Design review of a nanobody against a YgjP-like metallopeptidase domain

The target was a YgjP-like metallopeptidase domain-containing protein from Oscillatoriales, possibly just one domain of it.

Target sequence: MTTSKSPTDYQITIAQIPVQVIRKSIKNLHIGVYPPEGRVRVAAPLHFTDDNIRLAIISRLSWIKKHQAKFAAQPRQSPR

Starting nanobody, numbered sequentially along the chain: QVQLVESGGGLVQAGDSLRLSCAASGLTISDYAMGWFRQAPGREREFVASIYGGGIIDYGTDSVKGRFAISRDNAKNTMYLQMNSLKPEDTAVYYCAAVRPVGPDGFEAYWGQGTQVTVSS

The predicted pose of the binder on its target:
Amino acid sequence: MTTSKSPTDYQITIAQIPVQVIRKSIKNLHIGVYPPEGRVRVAAPLHFTDDNIRLAIISRLSWIKKHQAKFAAQPRQSPR
Amino acid sequence: QVQLVESGGGLVQAGDSLRLSCAASGLTISDYAMGWFRQAPGREREFVASIYGGGIIDYGTDSVKGRFAISRDNAKNTMYLQMNSLKPEDTAVYYCAAVRPVGPDGFEAYWGQGTQVTVSS
């Protein structure tokens, strides 16, 4: 599928977890896990390499998996 | 000074086995998430396996799972990757890494220099 993704908004897979990467003019990397499916997004400084992003995710894999499991256990609500 | 040194790579035939080692100095591997990555020519570096916490293990793809086994020996401060049923597609430079979180949004990481694994058909 041809997409409109750019070098600053793309997806990678780490430990079989799809991760959306958004590169921004920020100082620190941020990892978020979002309802309802536990989608993982990373906001990364512009100068971070893909390797740095992979390592950051690996360093927090336990936290990511815990939050994903929390969303999977919650009852689904109707989207608005 | 932190150093990670990979060893055990080489040239082998499809179907063979190899055991890679990652010897660490300047850090204690039980304090880190330890991982193996690989990079084939012209490709992005790929996650292979990690071991962290009280022995939590993750593998990068289903084709690696079942053929490769990551382990560590804390007394020797060494991580291993047992690679069985090797395929030409496994040809790459293999790197070990040691990673831990620092604060709420940072991390500390160290890489080895890599060891070449070449699998001929």
């Amino acid at each position: 599928m041809t997409t409109s993704k750019s070098p600053t908004d793309y997806q990678i897979t780490i430990a079989q977890i799809p991760v959306q990467v958004i590169r921004k003019s920020i100082k620190n990397l941020h990892i978020g896990v979002y309802p309802p499916e536990g989608r993982v997004r990373v906001a990364a400084p512009l100068h971070f390499t893909d390797d740095n992003i992979r390592l950051a995710i690996i360093s927090r894999l336990s936290w990511i998996k815990k939050h994903q499991a929390k969303f999977a256990a919650q009852p689904r609500q109707s989207p608005r | 000074q932190v150093q990670l040194v990979e060893s055990g790579g080489g040239l082998v035939q499809a179907g063979d086995s190899l055991r890679l080692s990652c010897a660490a100095s300047g850090l204690t591997i039980s304090d880190y998430a330890m991982g193996w990555f690989r990079q084939a020519p012209g490709r992005e570096r790929e996650f292979v396996a990690s071991i962290y916490g009280g022995g939590i293990i993750d593998y990068g793809t289903d084709s690696v799972k079942g053929r490769f086994a990551i382990s560590r020996d804390n007394a020797k401060n060494t991580m291993y990757l047992q690679m069985n049923s090797l395929k030409p597609e496994d040809t790459a430079v293999y790197y070990c890494a040691a990673v831990r979180p620092v604060g709420p949004d940072g991390f500390e990481a160290y890489w080895g220099q890599g060891t070449q694994v070449t699998v001929s058909s």

All structures and binding outcomes described here were computed by a prediction model, not measured.

The first trial was Y52S, and predicted binding improved. In CDR2, the binder's Tyr52 had packed against the target's Leu61 and Ser62, whereas serine only grazed Ile58 and Leu61. A gain despite reduced contact suggested that the ring had crowded the target helix. This variant became the reference, the design to build on and compare against.

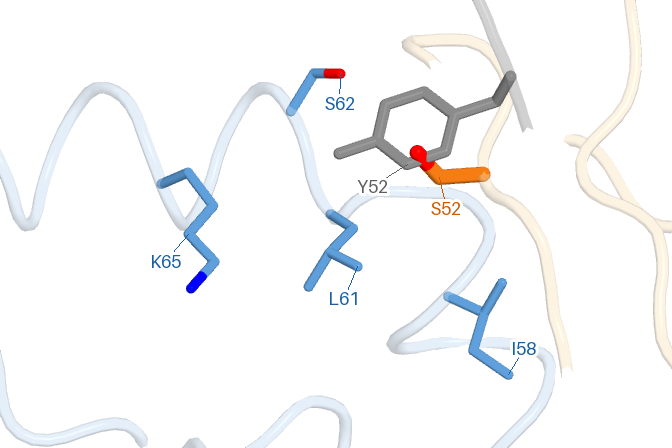
Y52S beside target Ile58, Leu61 and Ser62, with the old side chain gray, the new one orange and target residues blue. These views use one predicted model apiece and draw its polar contacts as dashes; a bond that most other predictions lack is treated as absent in the text.

After D58E, computed binding was worse than that of the reference. This CDR2 replacement lengthened the acidic side chain, kept the packing and backbone hydrogen bond with target Ala15, and added packing on Ile14 in the adjoining strand. The contacts did not explain the decline, and Asp58 stayed.

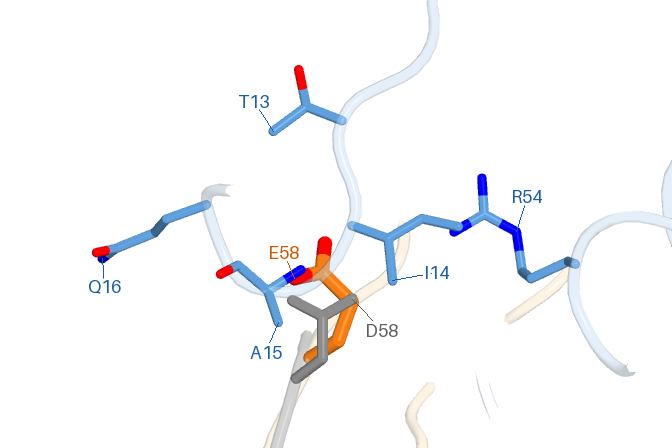
D58E with target Ile14, Ala15 and Gln16.

According to the prediction, I56L/A97K/D105E made the binder worse at holding the target. In CDR2, leucine packed on target Leu61 as Ile56 had. In CDR3, Lys97 packed on Leu55, which alanine had only brushed, and hydrogen-bonded to Asn52, while Glu105 traded contact with Asn28 for packing and a hydrogen bond on His30. Placing a charged lysine against a hydrophobic leucine may have been costly, but no single replacement could be blamed. None was kept.

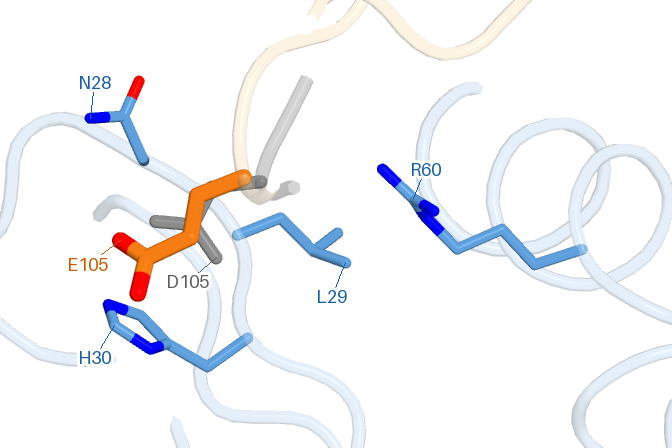
D105E with target Asn28, Leu29 and His30.

D58E/G106R/F107Y was predicted to benefit binding. In CDR3, Phe107 had packed on target Phe48, Asn52 and Ala56; tyrosine lay against Leu29, Ala56 and Arg60 and hydrogen-bonded to that arginine. Arg106 lost the glycine's backbone bond to Arg60 and only skimmed Asn28, while the binder's Asp105 moved from Asn28 to Leu29 and His30. Glu58 kept the bond to the Ala15 backbone. Since D58E alone had hurt, the gain probably came from the CDR3 pair. All three replacements entered the new reference.

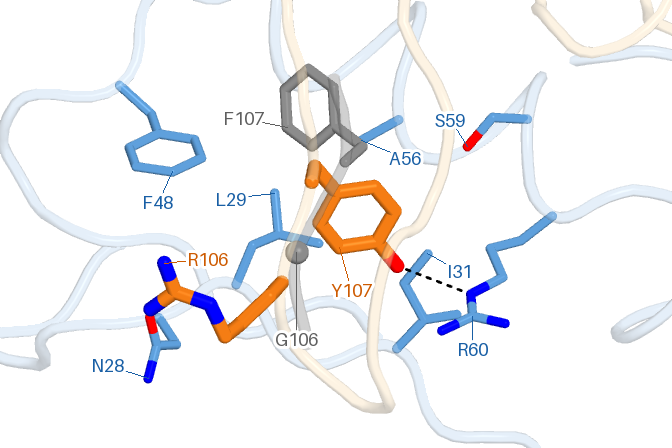
F107Y and G106R with target Asn28, Leu29, Ala56 and Arg60.

In the model, the D105G variant bound less avidly than the reference. The binder's Asp105 had packed on target Leu29 and His30 and hydrogen-bonded to the histidine. Glycine instead bonded backbone to backbone with Leu29, and the binder's Gly103 and Pro104 lost their backbone bonds to Arg60. The new bond apparently did not repay these losses, and the reference stood.

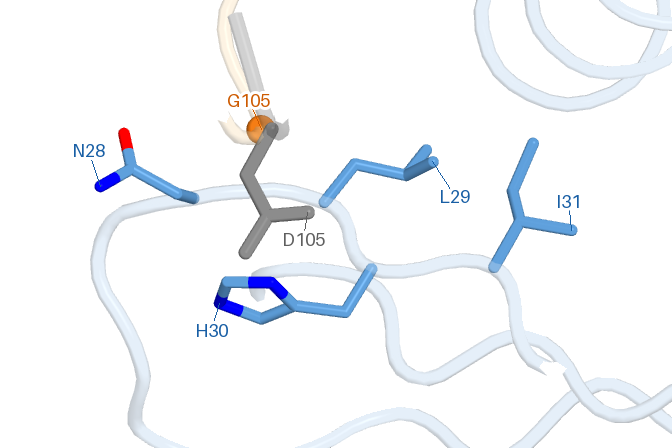
D105G with target Asn28, Leu29 and His30.

With S50R/I56D/Y107M, predicted binding fell sharply. In CDR2, Arg50 reached further than serine, packing on target Ile58 and hydrogen-bonding to its backbone and to Ser62, while Asp56 gave up the hydrophobic contact with Leu61. Met107 kept only Ala56 of the tyrosine's partners. The binder shifted, and its CDR1 Ala33 left Ile58 and Ser59. The new polar contacts seemed poor compensation for the lost packing, and the set was dropped.

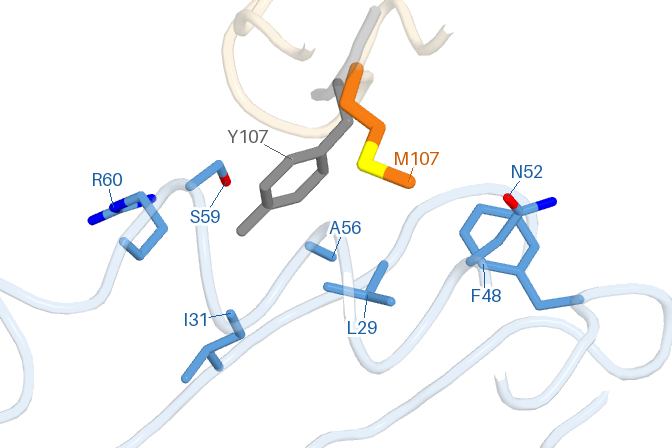
Y107M with target Leu29, Ala56 and Arg60.

After S52N/D105G/A109I, modelled binding was on par with that of the reference. The binder's Asn52 hydrogen-bonded to target Ser62, and Gly105 again paired with the Leu29 backbone. In CDR3, Ile109 packed on target Asn52 and Leu55, where alanine had made only slight contact with the asparagine. The pose moved, costing Arg60 its backbone bonds from Gly103 and Pro104 and its packing with Tyr107, but bringing framework Phe37 and Phe47 onto target Arg54 and Ile58. Gains and losses appeared to cancel, so the reference remained.

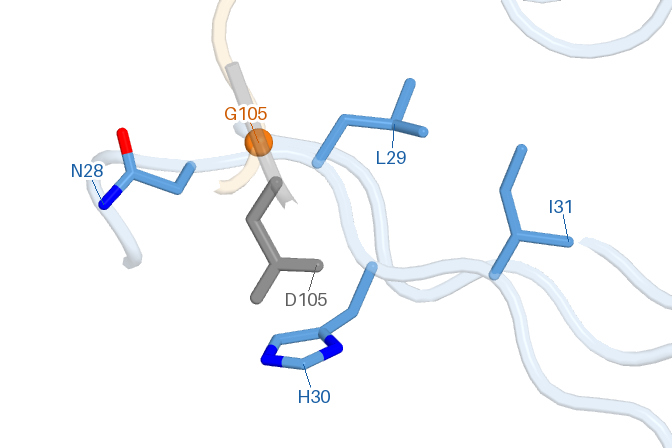
D105G with target Leu29, His30 and Ile31.

The prediction for G55I/P101A/Y107F was a much poorer hold on the target. CDR2 position 55 made no lasting contact as either glycine or isoleucine. In CDR3, Ala101 kept the proline's packing on target Arg60 but lost Ser59, and Phe107 kept Leu29 and Ala56 but lost Arg60. The pose shifted, and the binder's Glu58 released Ala15. Removing both a rigid proline and the tyrosine hydroxyl may have loosened CDR3. The variant was set aside.

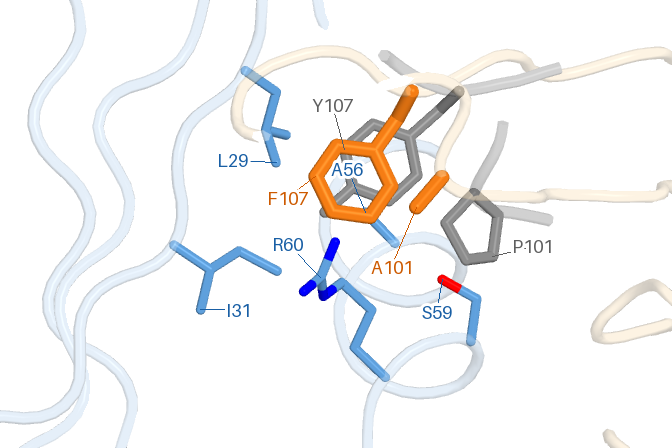
Y107F and P101A with target Leu29, Ser59 and Arg60.

E58Y/P104D/D105H was computed to be highly detrimental to binding. The original residues had hydrogen-bonded to target Ala15, Arg60 and His30, respectively, so the replacements altered widely separated attachment points at once. The model could not place this variant with confidence, leaving no new contacts to interpret, and it was discarded.

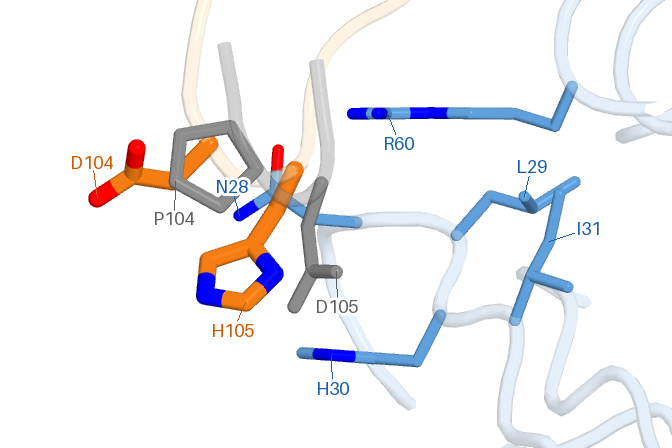
D105H and P104D with target Leu29, His30 and Arg60.

The P104D variant was expected to bind far less avidly than the reference. Asp104 preserved the proline's backbone bond to target Arg60, and the binder's Asp105 gained contact with Asn28, so the contacts offered little explanation. Losing proline's rigidity while placing one negative charge beside another may have unsettled the loop. Pro104 was retained.

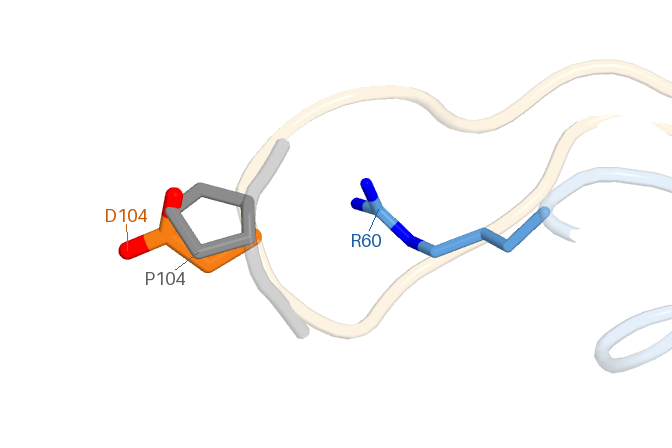
P104D with target Arg60.

When it came to S52N alone, predicted binding dropped steeply. The binder's asparagine hydrogen-bonded to target Ser62 in place of serine's light touch on Ile58 and Leu61, and its Asp105 exchanged packing on His30 for Asn28. As with tyrosine, a larger residue here seemed to fit less well. The earlier neutral combination containing S52N suggested that D105G/A109I could offset the cost. Ser52 stayed.

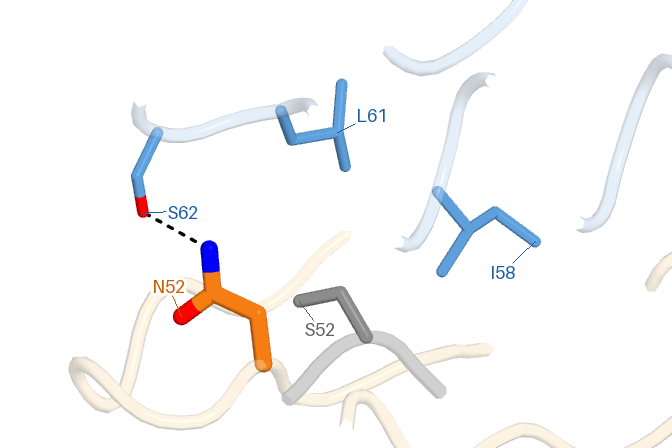
S52N with target Ile58, Leu61 and Ser62.

After I56L/G103S/Y107N, computed binding was far below that of the reference. This time Leu56 had no stable contact with target Leu61, while Ser103 in CDR3 kept the glycine's backbone bond to Arg60. Asn107 touched Ala56 and hydrogen-bonded to Ser59 and Arg60, but no longer packed on Leu29 or Arg60, and the binder moved. Lost packing at both sites was a plausible cause, and nothing was carried forward.

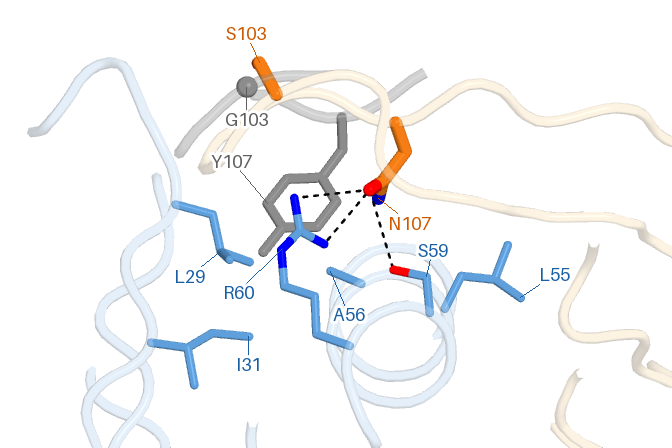
Y107N and G103S with target Leu29, Ala56, Ser59 and Arg60.

According to the prediction, G35D/P101Y/Y107K left the binder much worse at holding the target. It put a charge at CDR1 Gly35, which had lain near target Leu55, a bulky ring where Pro101 met Ser59 and Arg60, and a positive side chain where Tyr107 met the positive Arg60. Any of these could have been disruptive, but no reliable binding arrangement emerged to tell them apart. The reference was unchanged.

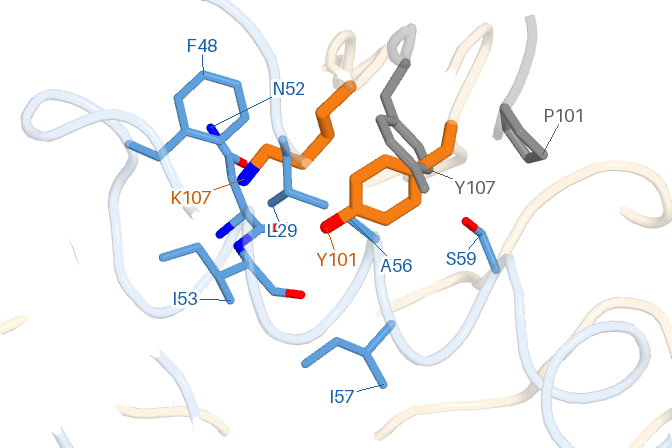
P101Y and Y107K laid onto the reference pose, with target Leu29, Ala56 and Ser59.

M34F was neutral for predicted binding. In CDR1, Met34 had only grazed target Leu55, and phenylalanine made no consistent contact. Although the binder's Val99 and Trp111 gained packing on Ser59 and Leu55, position 34 itself seemed to contribute little. Methionine was kept.

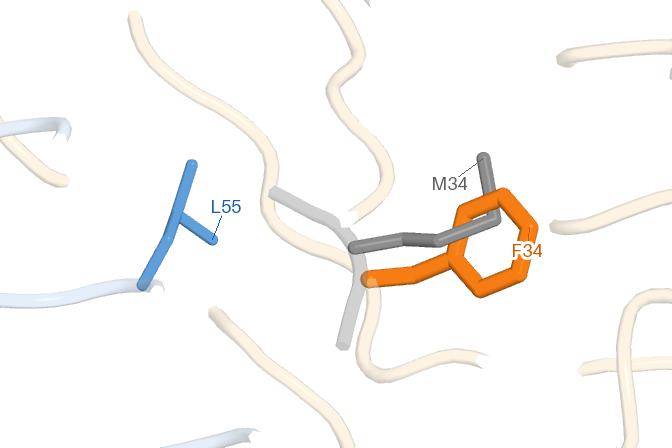
M34F with target Leu55.

The Y107F variant was modelled as binding far less avidly than the reference. Phenylalanine still packed on target Leu29, Ala56 and Arg60 and even reached Ile31, but the hydrogen bond to Arg60 disappeared, as did the packing of the binder's Asp105 on Leu29. Because only the hydroxyl had been removed, its bond to Arg60 appeared central, and it probably explained much of the earlier gain. Tyr107 stayed.

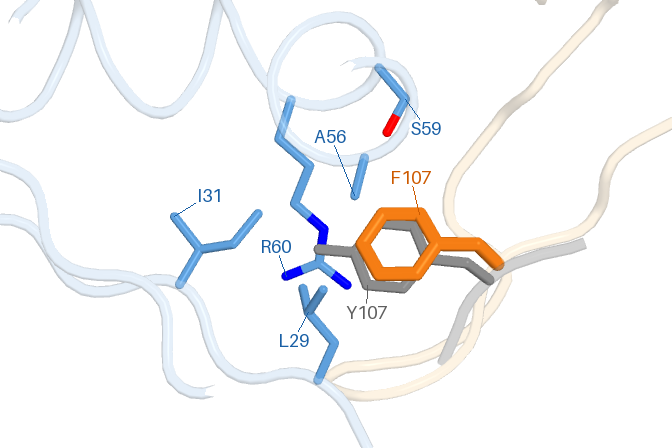
Y107F with target Leu29, Ile31, Ala56 and Arg60.

With Y107N alone, predicted binding became much worse. Asparagine hydrogen-bonded to target Ser59 and Arg60 but lost all of the ring's packing. The pose shifted, bringing framework Glu44 near the target's like-charged Asp50. Together with the phenylalanine result, this implied that the site needed the aromatic ring and the polar tip together. The replacement was rejected.

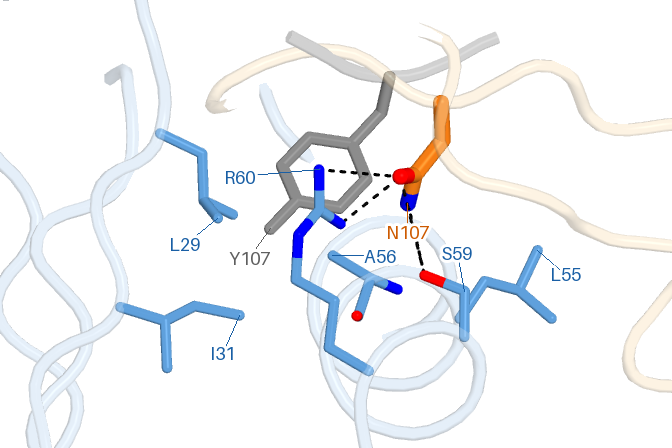
Y107N with target Leu29, Ala56, Ser59 and Arg60.

After R100Y, computed binding was far worse than that of the reference. Arg100 in CDR3 had made only marginal contact with target Ser59, and the variant could not be positioned reliably. The contacts did not account for so large a loss; the arginine may have supported the shape of the loop. It was left in place.

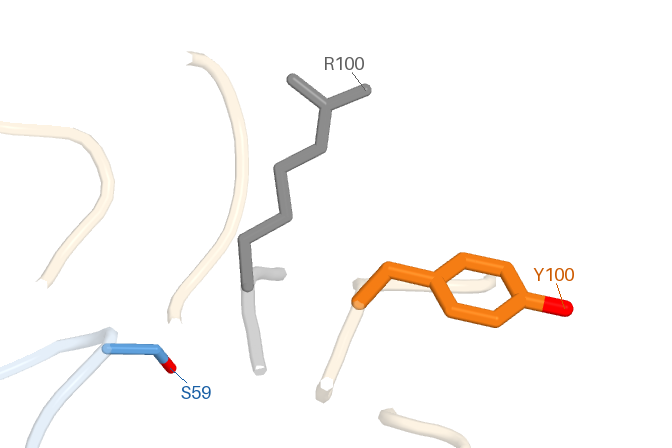
R100Y with target Ser59.

By the prediction, I56S/R106A/Y107F greatly weakened the binder's hold on the target. It removed the isoleucine that packed on target Leu61, the arginine near Asn28 and the hydroxyl directed at Arg60. The model found no convincing pose. Y107F had been very harmful by itself, so the roles of the other replacements remained unclear, and none was adopted.

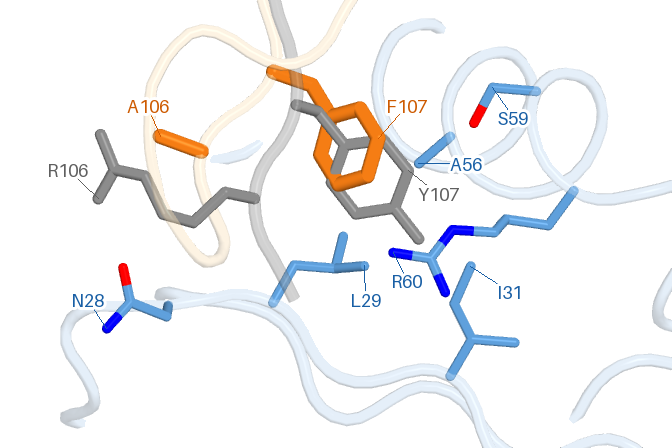
Y107F and R106A with target Asn28, Leu29 and Arg60.

P104D/D105G/A109I was beneficial for predicted binding. The backbone at binder position 104 switched its hydrogen bond from target Arg60 to Asn28, and Gly105 paired with the Leu29 backbone instead of contacting His30. Gly103 also released Arg60, but Tyr107 held on. Ile109 packed on target Asn52, while the binder's Phe37, Ser50 and Ala97 gained packing on Arg54, Ile58 and Leu55. P104D and D105G had each hurt alone; together they avoided adjacent aspartates and may have let the loop settle along the target backbone. A109I, never tested alone, may also have contributed. This variant became the reference.

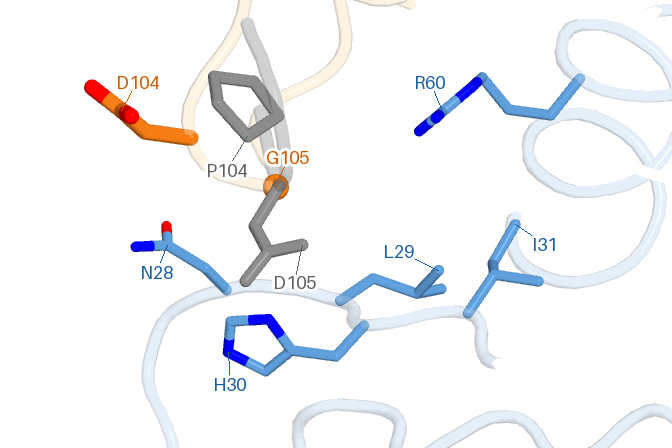
D105G and P104D with target Asn28, Leu29 and Arg60.

That design was the best overall, carrying Y52S/D58E/P104D/D105G/G106R/F107Y/A109I. It was predicted to bind far better than the starting nanobody, with a confidently modelled interface.

Final sequence: QVQLVESGGGLVQAGDSLRLSCAASGLTISDYAMGWFRQAPGREREFVASISGGGIIEYGTDSVKGRFAISRDNAKNTMYLQMNSLKPEDTAVYYCAAVRPVGDGRYEIYWGQGTQVTVSS

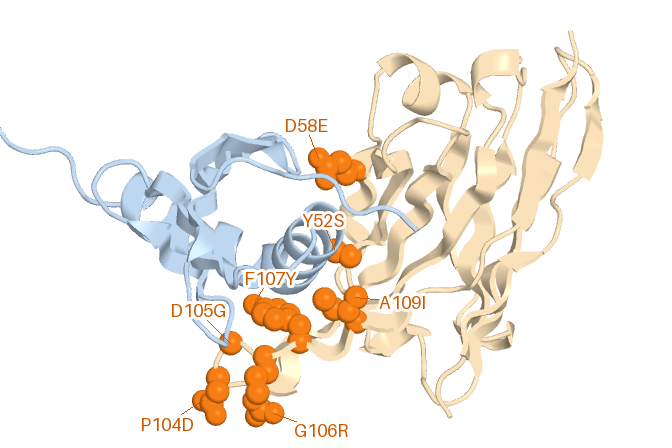
The whole final complex, with the target pale blue, the binder pale orange and the side chains that differ from the start as orange spheres.

Overall, the predictions favored a binder that covered the target's helical surface from Asp51 to Lys65 with mostly hydrophobic side chains. Target Leu55 and Ile58 were met by framework Phe37, Phe47 and Trp111, with compact Ala33, Ser50, Ala97 and Val99 filling in. At the edges, binder Arg45 formed a salt bridge with Asp51, Ile56 covered Leu61 and Lys65, and Glu58 bonded to the Ala15 backbone, though glutamate showed no advantage of its own over aspartate.

The clearest preference was for tyrosine at binder position 107, its ring against target Leu29, Ala56 and Arg60 and its hydroxyl available to the arginine. Position 52 favored a small serine, and Arg100 was best left alone, as was probably Pro101. Asp104 and Gly105, bonding through their backbones to target Asn28 and Leu29, were favored only together and alongside Ile109. The predictions argued against removing either the ring or the hydroxyl at 107, enlarging 52, placing aspartates at both 104 and 105, and trading hydrophobic packing for extra polar contacts.